The target is a DUF982 domain-containing protein from Phyllobacterium.

Target sequence: MIGAEFPIITVLLADGTTTHRIVSIGQAVDFLVNYWPSERDDRYAIAQQACRDALKGNCSIAAARAAFIDAAREAGIFVDYGFSRRGL

Starting nanobody, numbered sequentially along the chain: QVQLVESGGGLVQAGDSLRLSCAASGRTSNIYRMGWFRQAPGKERERVASISWSGDDIDYADSVKGRFTISRDNAKRTLYLQMNTLKPEDTAVYYCAAEDSSGNIYWGQGTQVTVSS

Predicted structure:
Amino acid sequence: MIGAEFPIITVLLADGTTTHRIVSIGQAVDFLVNYWPSERDDRYAIAQQACRDALKGNCSIAAARAAFIDAAREAGIFVDYGFSRRGL
Amino acid sequence: QVQLVESGGGLVQAGDSLRLSCAASGRTSNIYRMGWFRQAPGKERERVASISWSGDDIDYADSVKGRFTISRDNAKRTLYLQMNTLKPEDTAVYYCAAEDSSGNIYWGQGTQVTVSS
Repeated sequence: MIGAEFPIITVLLADGTTTHRIVSIGQAVDFLVNYWPSERDDRYAIAQQACRDALKGNCSIAAARAAFIDAAREAGIFVDYGFSRRGL
Repeated sequence: QVQLVESGGGLVQAGDSLRLSCAASGRTSNIYRMGWFRQAPGKERERVASISWSGDDIDYADSVKGRFTISRDNAKRTLYLQMNTLKPEDTAVYYCAAEDSSGNIYWGQGTQVTVSS
């Protein structure tokens, strides 16, 4: 992936304090499947399907990213602390 | 896991200096960058300064350039923020942060800095 195809997403981990940077669609899928810290509400299912489809090339990365952010906001884990692409 | 504990905050007057410290413990071998963030009431948390583990790459928010200095002491696993010429707009809770190679960012509990006019 070249350039800003997947602008970073920052989310809270299950401890409620540690944050995690997601910089690819693969990392988004991994987080949804293995590290999702809250109830899997309606937008979770949409995000998981969109991100899996994007990983297979069946959905745009931008649409999957937007679906992930919607699910993260619904779950209360989306944060924006002004991180740069290089992290802190 | 990495634990971060800030200290050195307090109530001071405009023009004063404070030095914040952040003690790091736990599994720090994978930490590649540390920084200071702050959060004023009703605002989002924002970066103040960051420094690479090697010390070679330092970044400051425009609002603090020339007044604040970030530094590290690797032997003591401690991050510092020297804050000079403090202004009321610097009032915030200041957080220490450390980022590991997996993209996890660990945070301290924060230390209050209050600058009165």

Every structure and binding outcome discussed here is a computational prediction, and none is a measurement.

We begin with Gly103Ile, in the binder's CDR3, where the glycine makes a backbone-to-backbone hydrogen bond with the target's Arg21. In the presence of Gly103Ile, predicted binding appears greatly diminished. The mutant has no reliable docking arrangement, so we have no new contacts to inspect. Isoleucine branches right beside the main chain, and that may interfere with the close backbone pairing. The starting design remains the current lead.

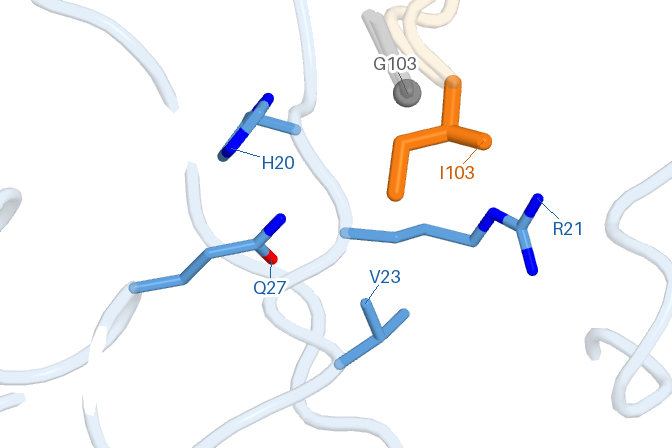
Gly103Ile near the target's His20, Arg21, Val23 and Gln27, with the old side chain gray, the new one orange and target residues blue. Dashes in these pictures mark polar contacts in a single prediction; the discussion ignores those that don't recur across predictions.

Next door is Ser102Thr, at a serine that only grazes the target's His20. The Ser102Thr variant is predicted to bind about as well as the current lead. Threonine grazes His20 too, and the binder's Asn104 picks up packing against the target's Thr18. The extra methyl group probably has little to press against, and we keep serine.

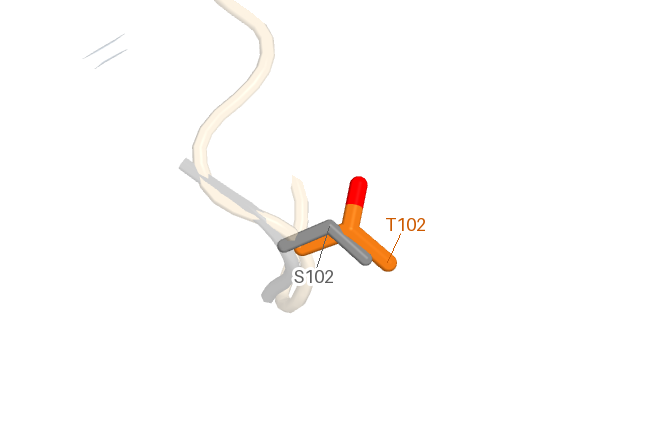
Ser102Thr, with no target residue near enough to draw.

Now to CDR1, with Arg33Tyr. The arginine packs against Leu88, the last residue of the target chain, and hydrogen-bonds to its backbone, but it also sits near the like charge of the target's Arg86. The Arg33Tyr change seems to hurt predicted binding badly. The model cannot place this mutant with confidence. Perhaps a broad, rigid ring does not fit where a flexible chain did.

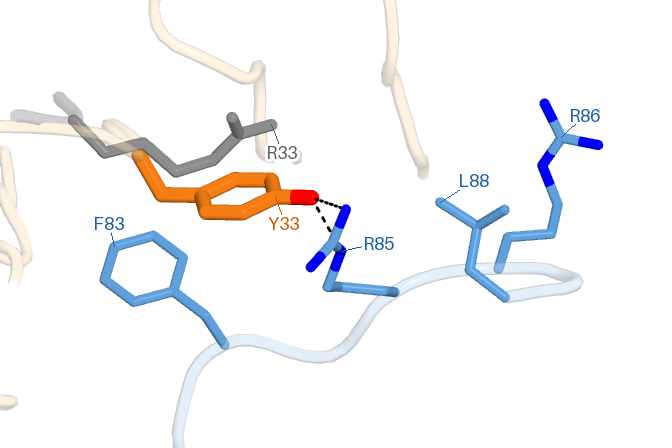
Arg33Tyr beside the target's Phe83, Arg85, Arg86 and Leu88.

In CDR2 we have Asp57Trp, replacing an aspartate that forms a salt bridge with the target's Arg86. With Asp57Trp, the binder may well bind less avidly, according to the prediction. Again no dependable pose emerges. The mutation removes a charge and adds a great deal of bulk, and this mutant alone cannot tell us which matters.

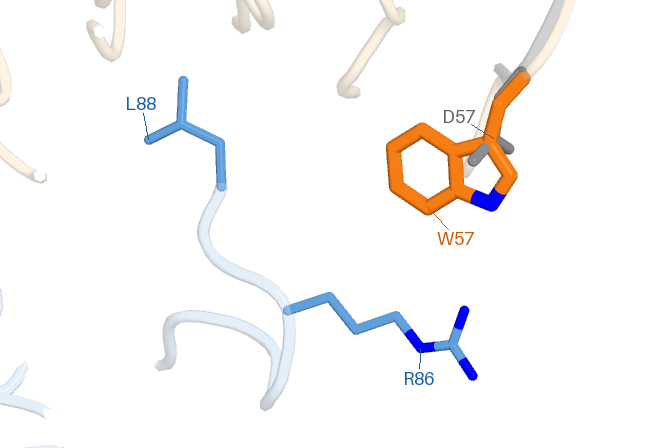
Asp57Trp with the target's Arg86 and Leu88.

Asp57Asn replaces the same salt-bridging aspartate with a neutral residue of nearly identical shape. In this model, Asp57Asn appears to leave the binder no better or worse at binding. The asparagine has no stable contact with the target, and elsewhere the binder's Glu44 is no longer close to the like-charged Asp80 of the target. So the salt bridge looks dispensable, and tryptophan's problem was more likely its size. Aspartate stays.

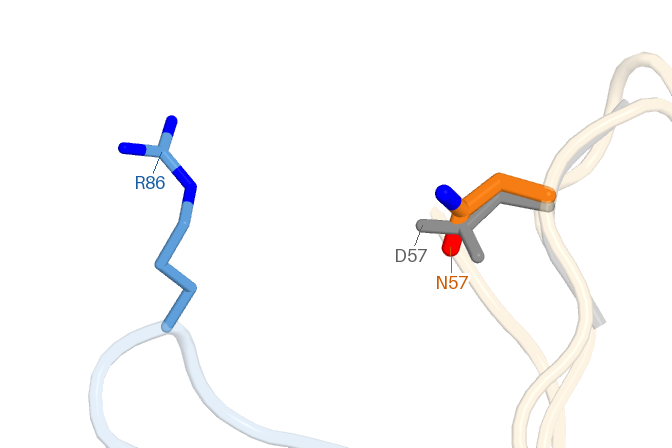
Asp57Asn with the target's Arg86.

Ser102Glu puts a negative charge on the CDR3 position that brushes the target's His20. For the Ser102Glu variant, the prediction is no gain, no loss. Glutamate makes the same glancing contact and finds no charged partner, presumably because it faces mostly solvent.

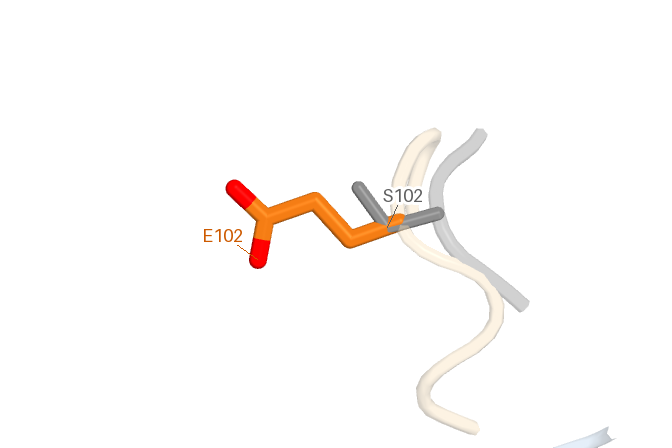
Ser102Glu, shown without target residues because none lies close enough.

Arg33Lys keeps the positive charge of the arginine that packs on the target's Leu88, bonds to its backbone and lies near Arg86. In the presence of Arg33Lys, modelled binding appears unaffected. Lysine retains the packing, while both the hydrogen bond and the close approach of like charges disappear. Those two changes may offset each other, or the greasy part of the side chain may be what counts. We carry on with arginine.

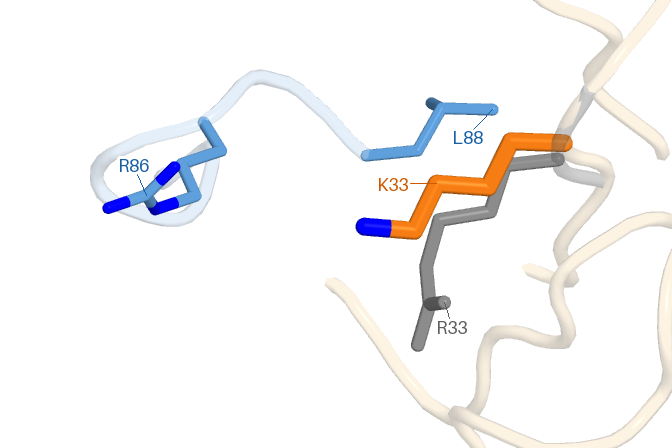
Arg33Lys next to the target's Arg86 and Leu88.

Ser102Asn swaps the serine at the fringe of the target's His20 for an amide. The Ser102Asn variant is expected to bind about as well as the current lead. Asparagine also just skims His20. Hydroxyl, acid and amide apparently make little difference here, and the starting design is still our reference.

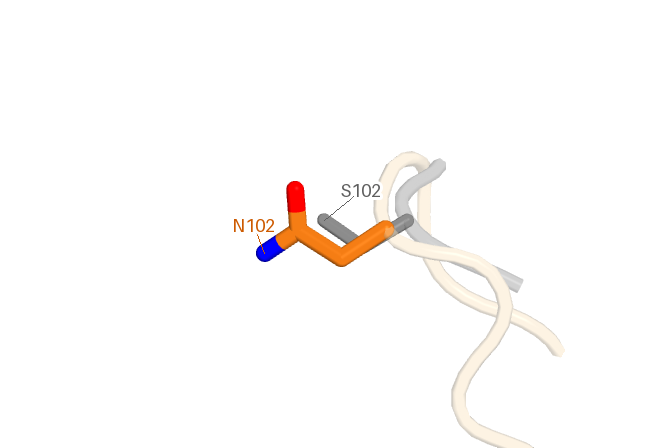
Ser102Asn, with no target residue within drawing range.

Glu99Asp shortens a CDR3 side chain by one carbon. The glutamate forms a salt bridge with the target's Arg21, packs on Leu88 and hydrogen-bonds to the Leu88 backbone. The Glu99Asp change seems to help predicted binding, and this mutant becomes the current lead. Aspartate keeps the salt bridge and the packing but gives up the hydrogen bond. Meanwhile the binder's Tyr32 gains a hydrogen bond to Arg21, and its Asn104 packs on the target's Thr18. The shorter acid may hold Arg21 where a second partner can reach it.

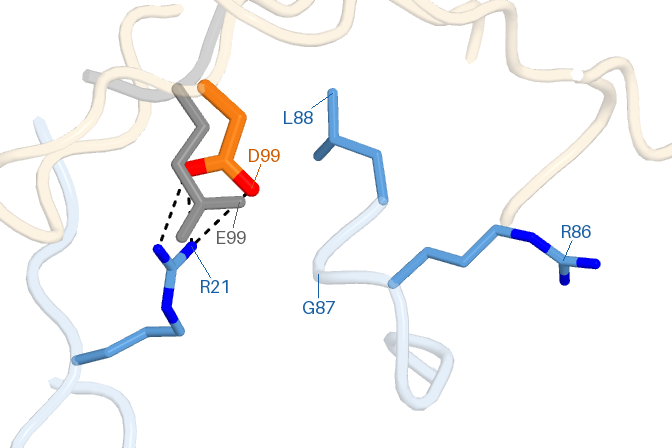
Glu99Asp among the target's Arg21, Arg86, Gly87 and Leu88.

On that background comes Gly103Arg, at the glycine whose backbone pairs with the target's Arg21. With Gly103Arg, the model suggests, the binder may well bind more avidly, so we carry it forward. The backbone pairing survives, and the arginine packs along the target's His20, Arg21, Val23 and Gln27. It also adds hydrogen bonds to His20, to the Arg21 backbone and to Gln27 in a helix. Elsewhere, the binder's Asp99 gains a bond to the target's Leu88 backbone, while its Asp59 loses a salt bridge to Arg86.

Why arginine, when isoleucine fared so poorly? The backgrounds differ, but a likely answer is shape: arginine is slender near the main chain and long enough to lie across the surface and reach polar partners.

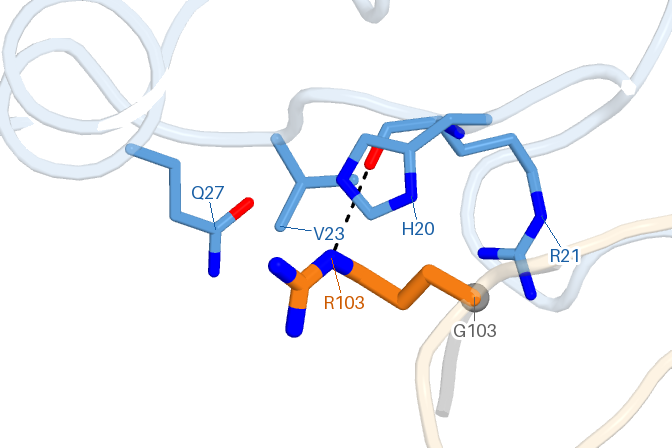
Gly103Arg with the target's His20, Arg21, Val23 and Gln27.

Ala97Met enlarges a small residue at the base of CDR3 that packs on the target's Leu88. In this model, Ala97Met appears to leave the binder worse at binding. Methionine makes no lasting target contact, and the binder's Asp99 loses its bond to the Leu88 backbone. There is probably too little room for a long side chain, so alanine stays.

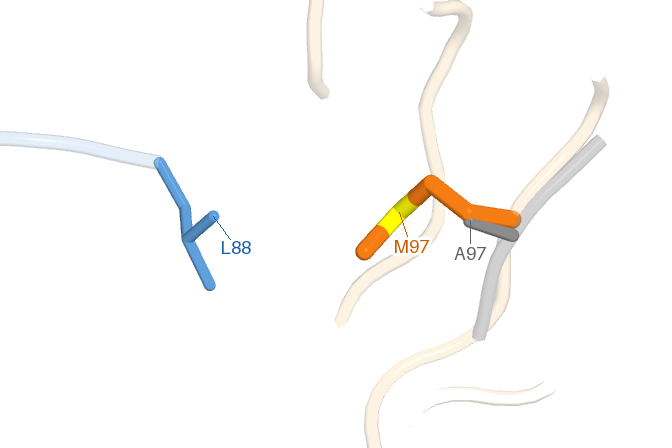
Ala97Met beside the target's Leu88.

Now Ile105Thr, also in CDR3. In the current lead, the isoleucine pairs its backbone with the target's Thr19 and packs on Phe83 and Leu88. The Ile105Thr variant is a keeper, predicted to bind better, and takes over as the current lead. Threonine preserves the backbone pairing and the Phe83 contact, lets go of Leu88, and hydrogen-bonds to the target's Arg21. It seems to suit a boundary between two kinds of surface, offering a methyl group for packing and a hydroxyl for the arginine.

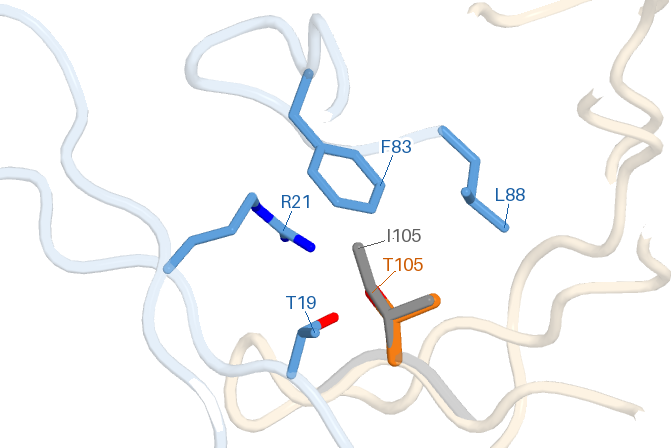
Ile105Thr amid the target's Thr19, Arg21, Phe83 and Leu88.

Gly35Ser adds a small side chain at a CDR1 position that only just reaches the target's Leu88. In the presence of Gly35Ser, computed binding appears diminished. Serine finds no steady partner, and the binder shifts on the target. Its Asn104 gains packing on Thr18, but its Tyr32 loses a bond to the Arg86 backbone, and its Arg33 loses both its bond and its packing with Leu88. Even this small addition may crowd the end of the target chain. We keep glycine.

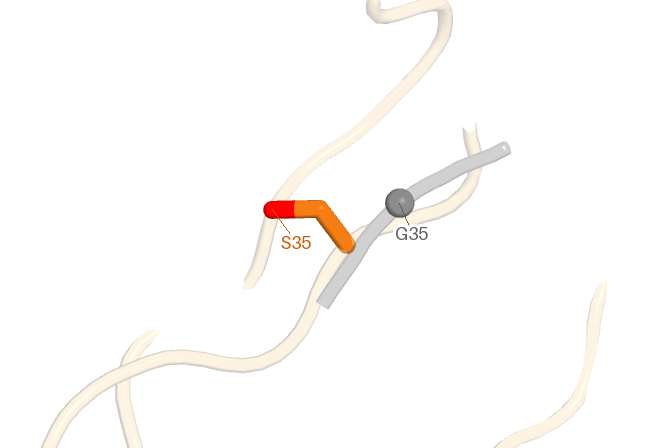
Gly35Ser, with no target residue close enough to appear.

Back in CDR3, Asn104Leu replaces an asparagine that hydrogen-bonds to the target's His20. The Asn104Leu variant is predicted to bind far worse. Leucine packs on the target's Thr18 and His20, and the binder's Trp107 gains packing and a backbone bond with Thr17. But the hydrogen bond to His20 is gone, and the binder's Arg103 no longer packs on that histidine. The new contacts apparently cannot replace a well-placed polar group.

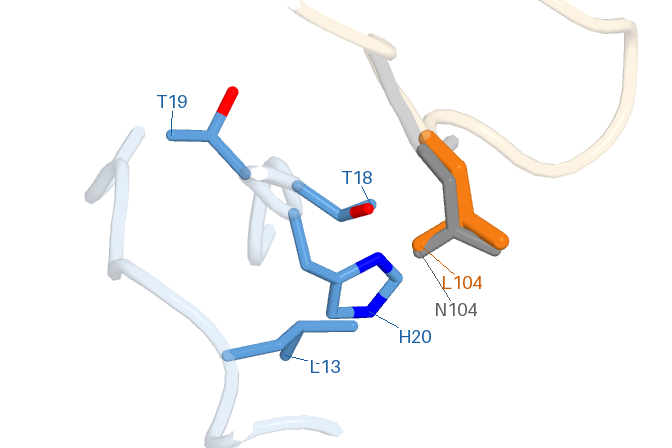
Asn104Leu near the target's Leu13, Thr18, Thr19 and His20.

Asn104Ser puts a smaller polar residue in place of that same partner of His20. The Asn104Ser change seems to hurt predicted binding, though less severely than leucine. Serine still hydrogen-bonds to His20, so the contacts do not explain the decline. The amide's reach or geometry may matter, and asparagine stays.

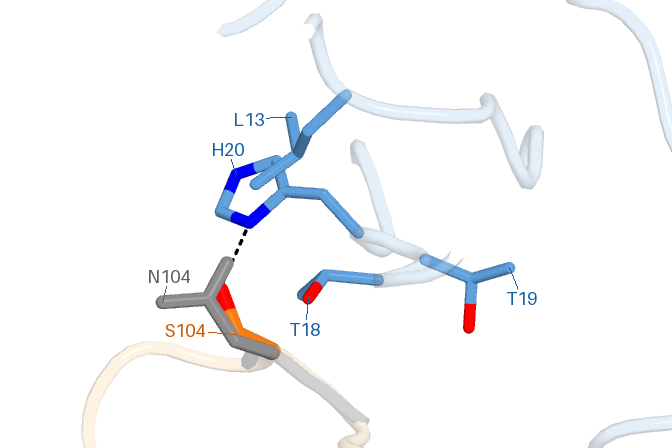
Asn104Ser near the target's Leu13, Thr18, Thr19 and His20.

Arg33Leu removes the charge from the CDR1 residue that, in the current lead, packs on the target's Leu88 and bonds to its backbone. With Arg33Leu, the binder may well bind more avidly in the model, and this becomes the current lead. The binder repositions, and leucine packs on the target's Phe83. The binder's Ala97 and Asp99 join it there, and its framework Phe37 gains contact with Gly82. In exchange, Phe37 and Ser50 release the target's Leu88, and Tyr32 loses its bond to the Arg86 backbone.

The likely benefit is a snugger hydrophobic cluster around Phe83. On the starting background, lysine was neutral here and tyrosine very harmful, which suggests that the position takes aliphatic chains more readily than a bulky ring.

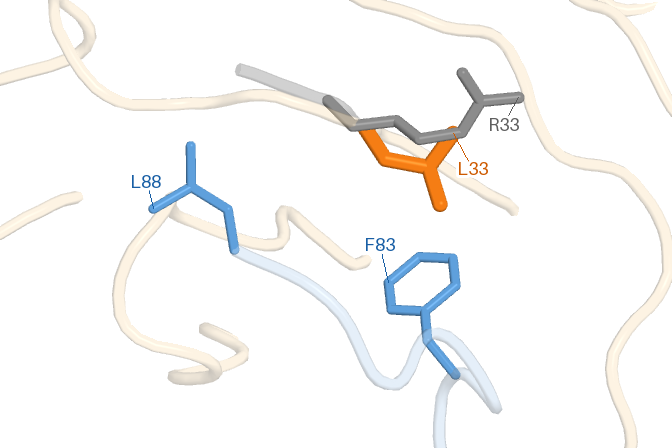
Arg33Leu with the target's Phe83 and Leu88.

Ser102Gly removes the side chain from the serine that lightly touches the target's His20. In this model, Ser102Gly appears to leave the binder worse at binding, so serine is retained. Glycine still grazes His20, the binder's Asn104 gains packing on Thr18, and its Trp107 gains a backbone bond with Thr17. However, its Arg103 loses the hydrogen bond to the target's Gln27. Since the other substitutions here were neutral, albeit before Arg103 was present, glycine's flexibility may be unsettling the loop that positions the arginine.

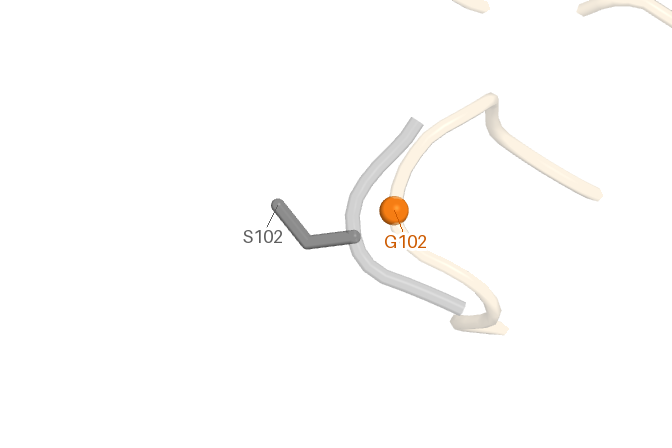
Ser102Gly, with no target residue near enough to be shown.

The best design overall is therefore Arg33Leu+Glu99Asp+Gly103Arg+Ile105Thr. It has a confidently modelled interface and is predicted to bind far better than the starting nanobody.

Final sequence: QVQLVESGGGLVQAGDSLRLSCAASGRTSNIYLMGWFRQAPGKERERVASISWSGDDIDYADSVKGRFTISRDNAKRTLYLQMNTLKPEDTAVYYCAADDSSRNTYWGQGTQVTVSS

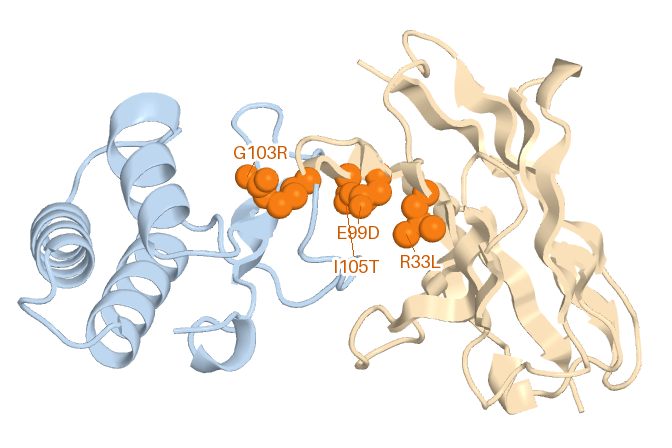
The whole final complex, with the target pale blue, the binder pale orange and the side chains that differ from the start as orange spheres.

So what does this target want? First, the predictions favor a CDR3 that pairs with the target strand from Thr19 to Arg21, using the backbone of binder positions 103 and 105. Along that strand they favor a short acid at 99 and a threonine at 105, both engaging the target's Arg21. They also favor asparagine at 104 for His20, and a long arginine at 103 that stretches across Val23 to Gln27.

Second, they favor hydrophobic packing around the target's Tyr81, Gly82 and Phe83, supplied by a leucine at binder position 33, a small alanine at 97 and the framework's Phe37 and Trp107, with Arg45 resting on Tyr81. Contacts with the target's Arg86 and Leu88 look negotiable, and binder position 102 tolerates several polar side chains.

The predictions argue against large aromatics at binder positions 33 and 57, added bulk at 35 and 97, isoleucine at 103, leucine or serine at 104, and glycine at 102.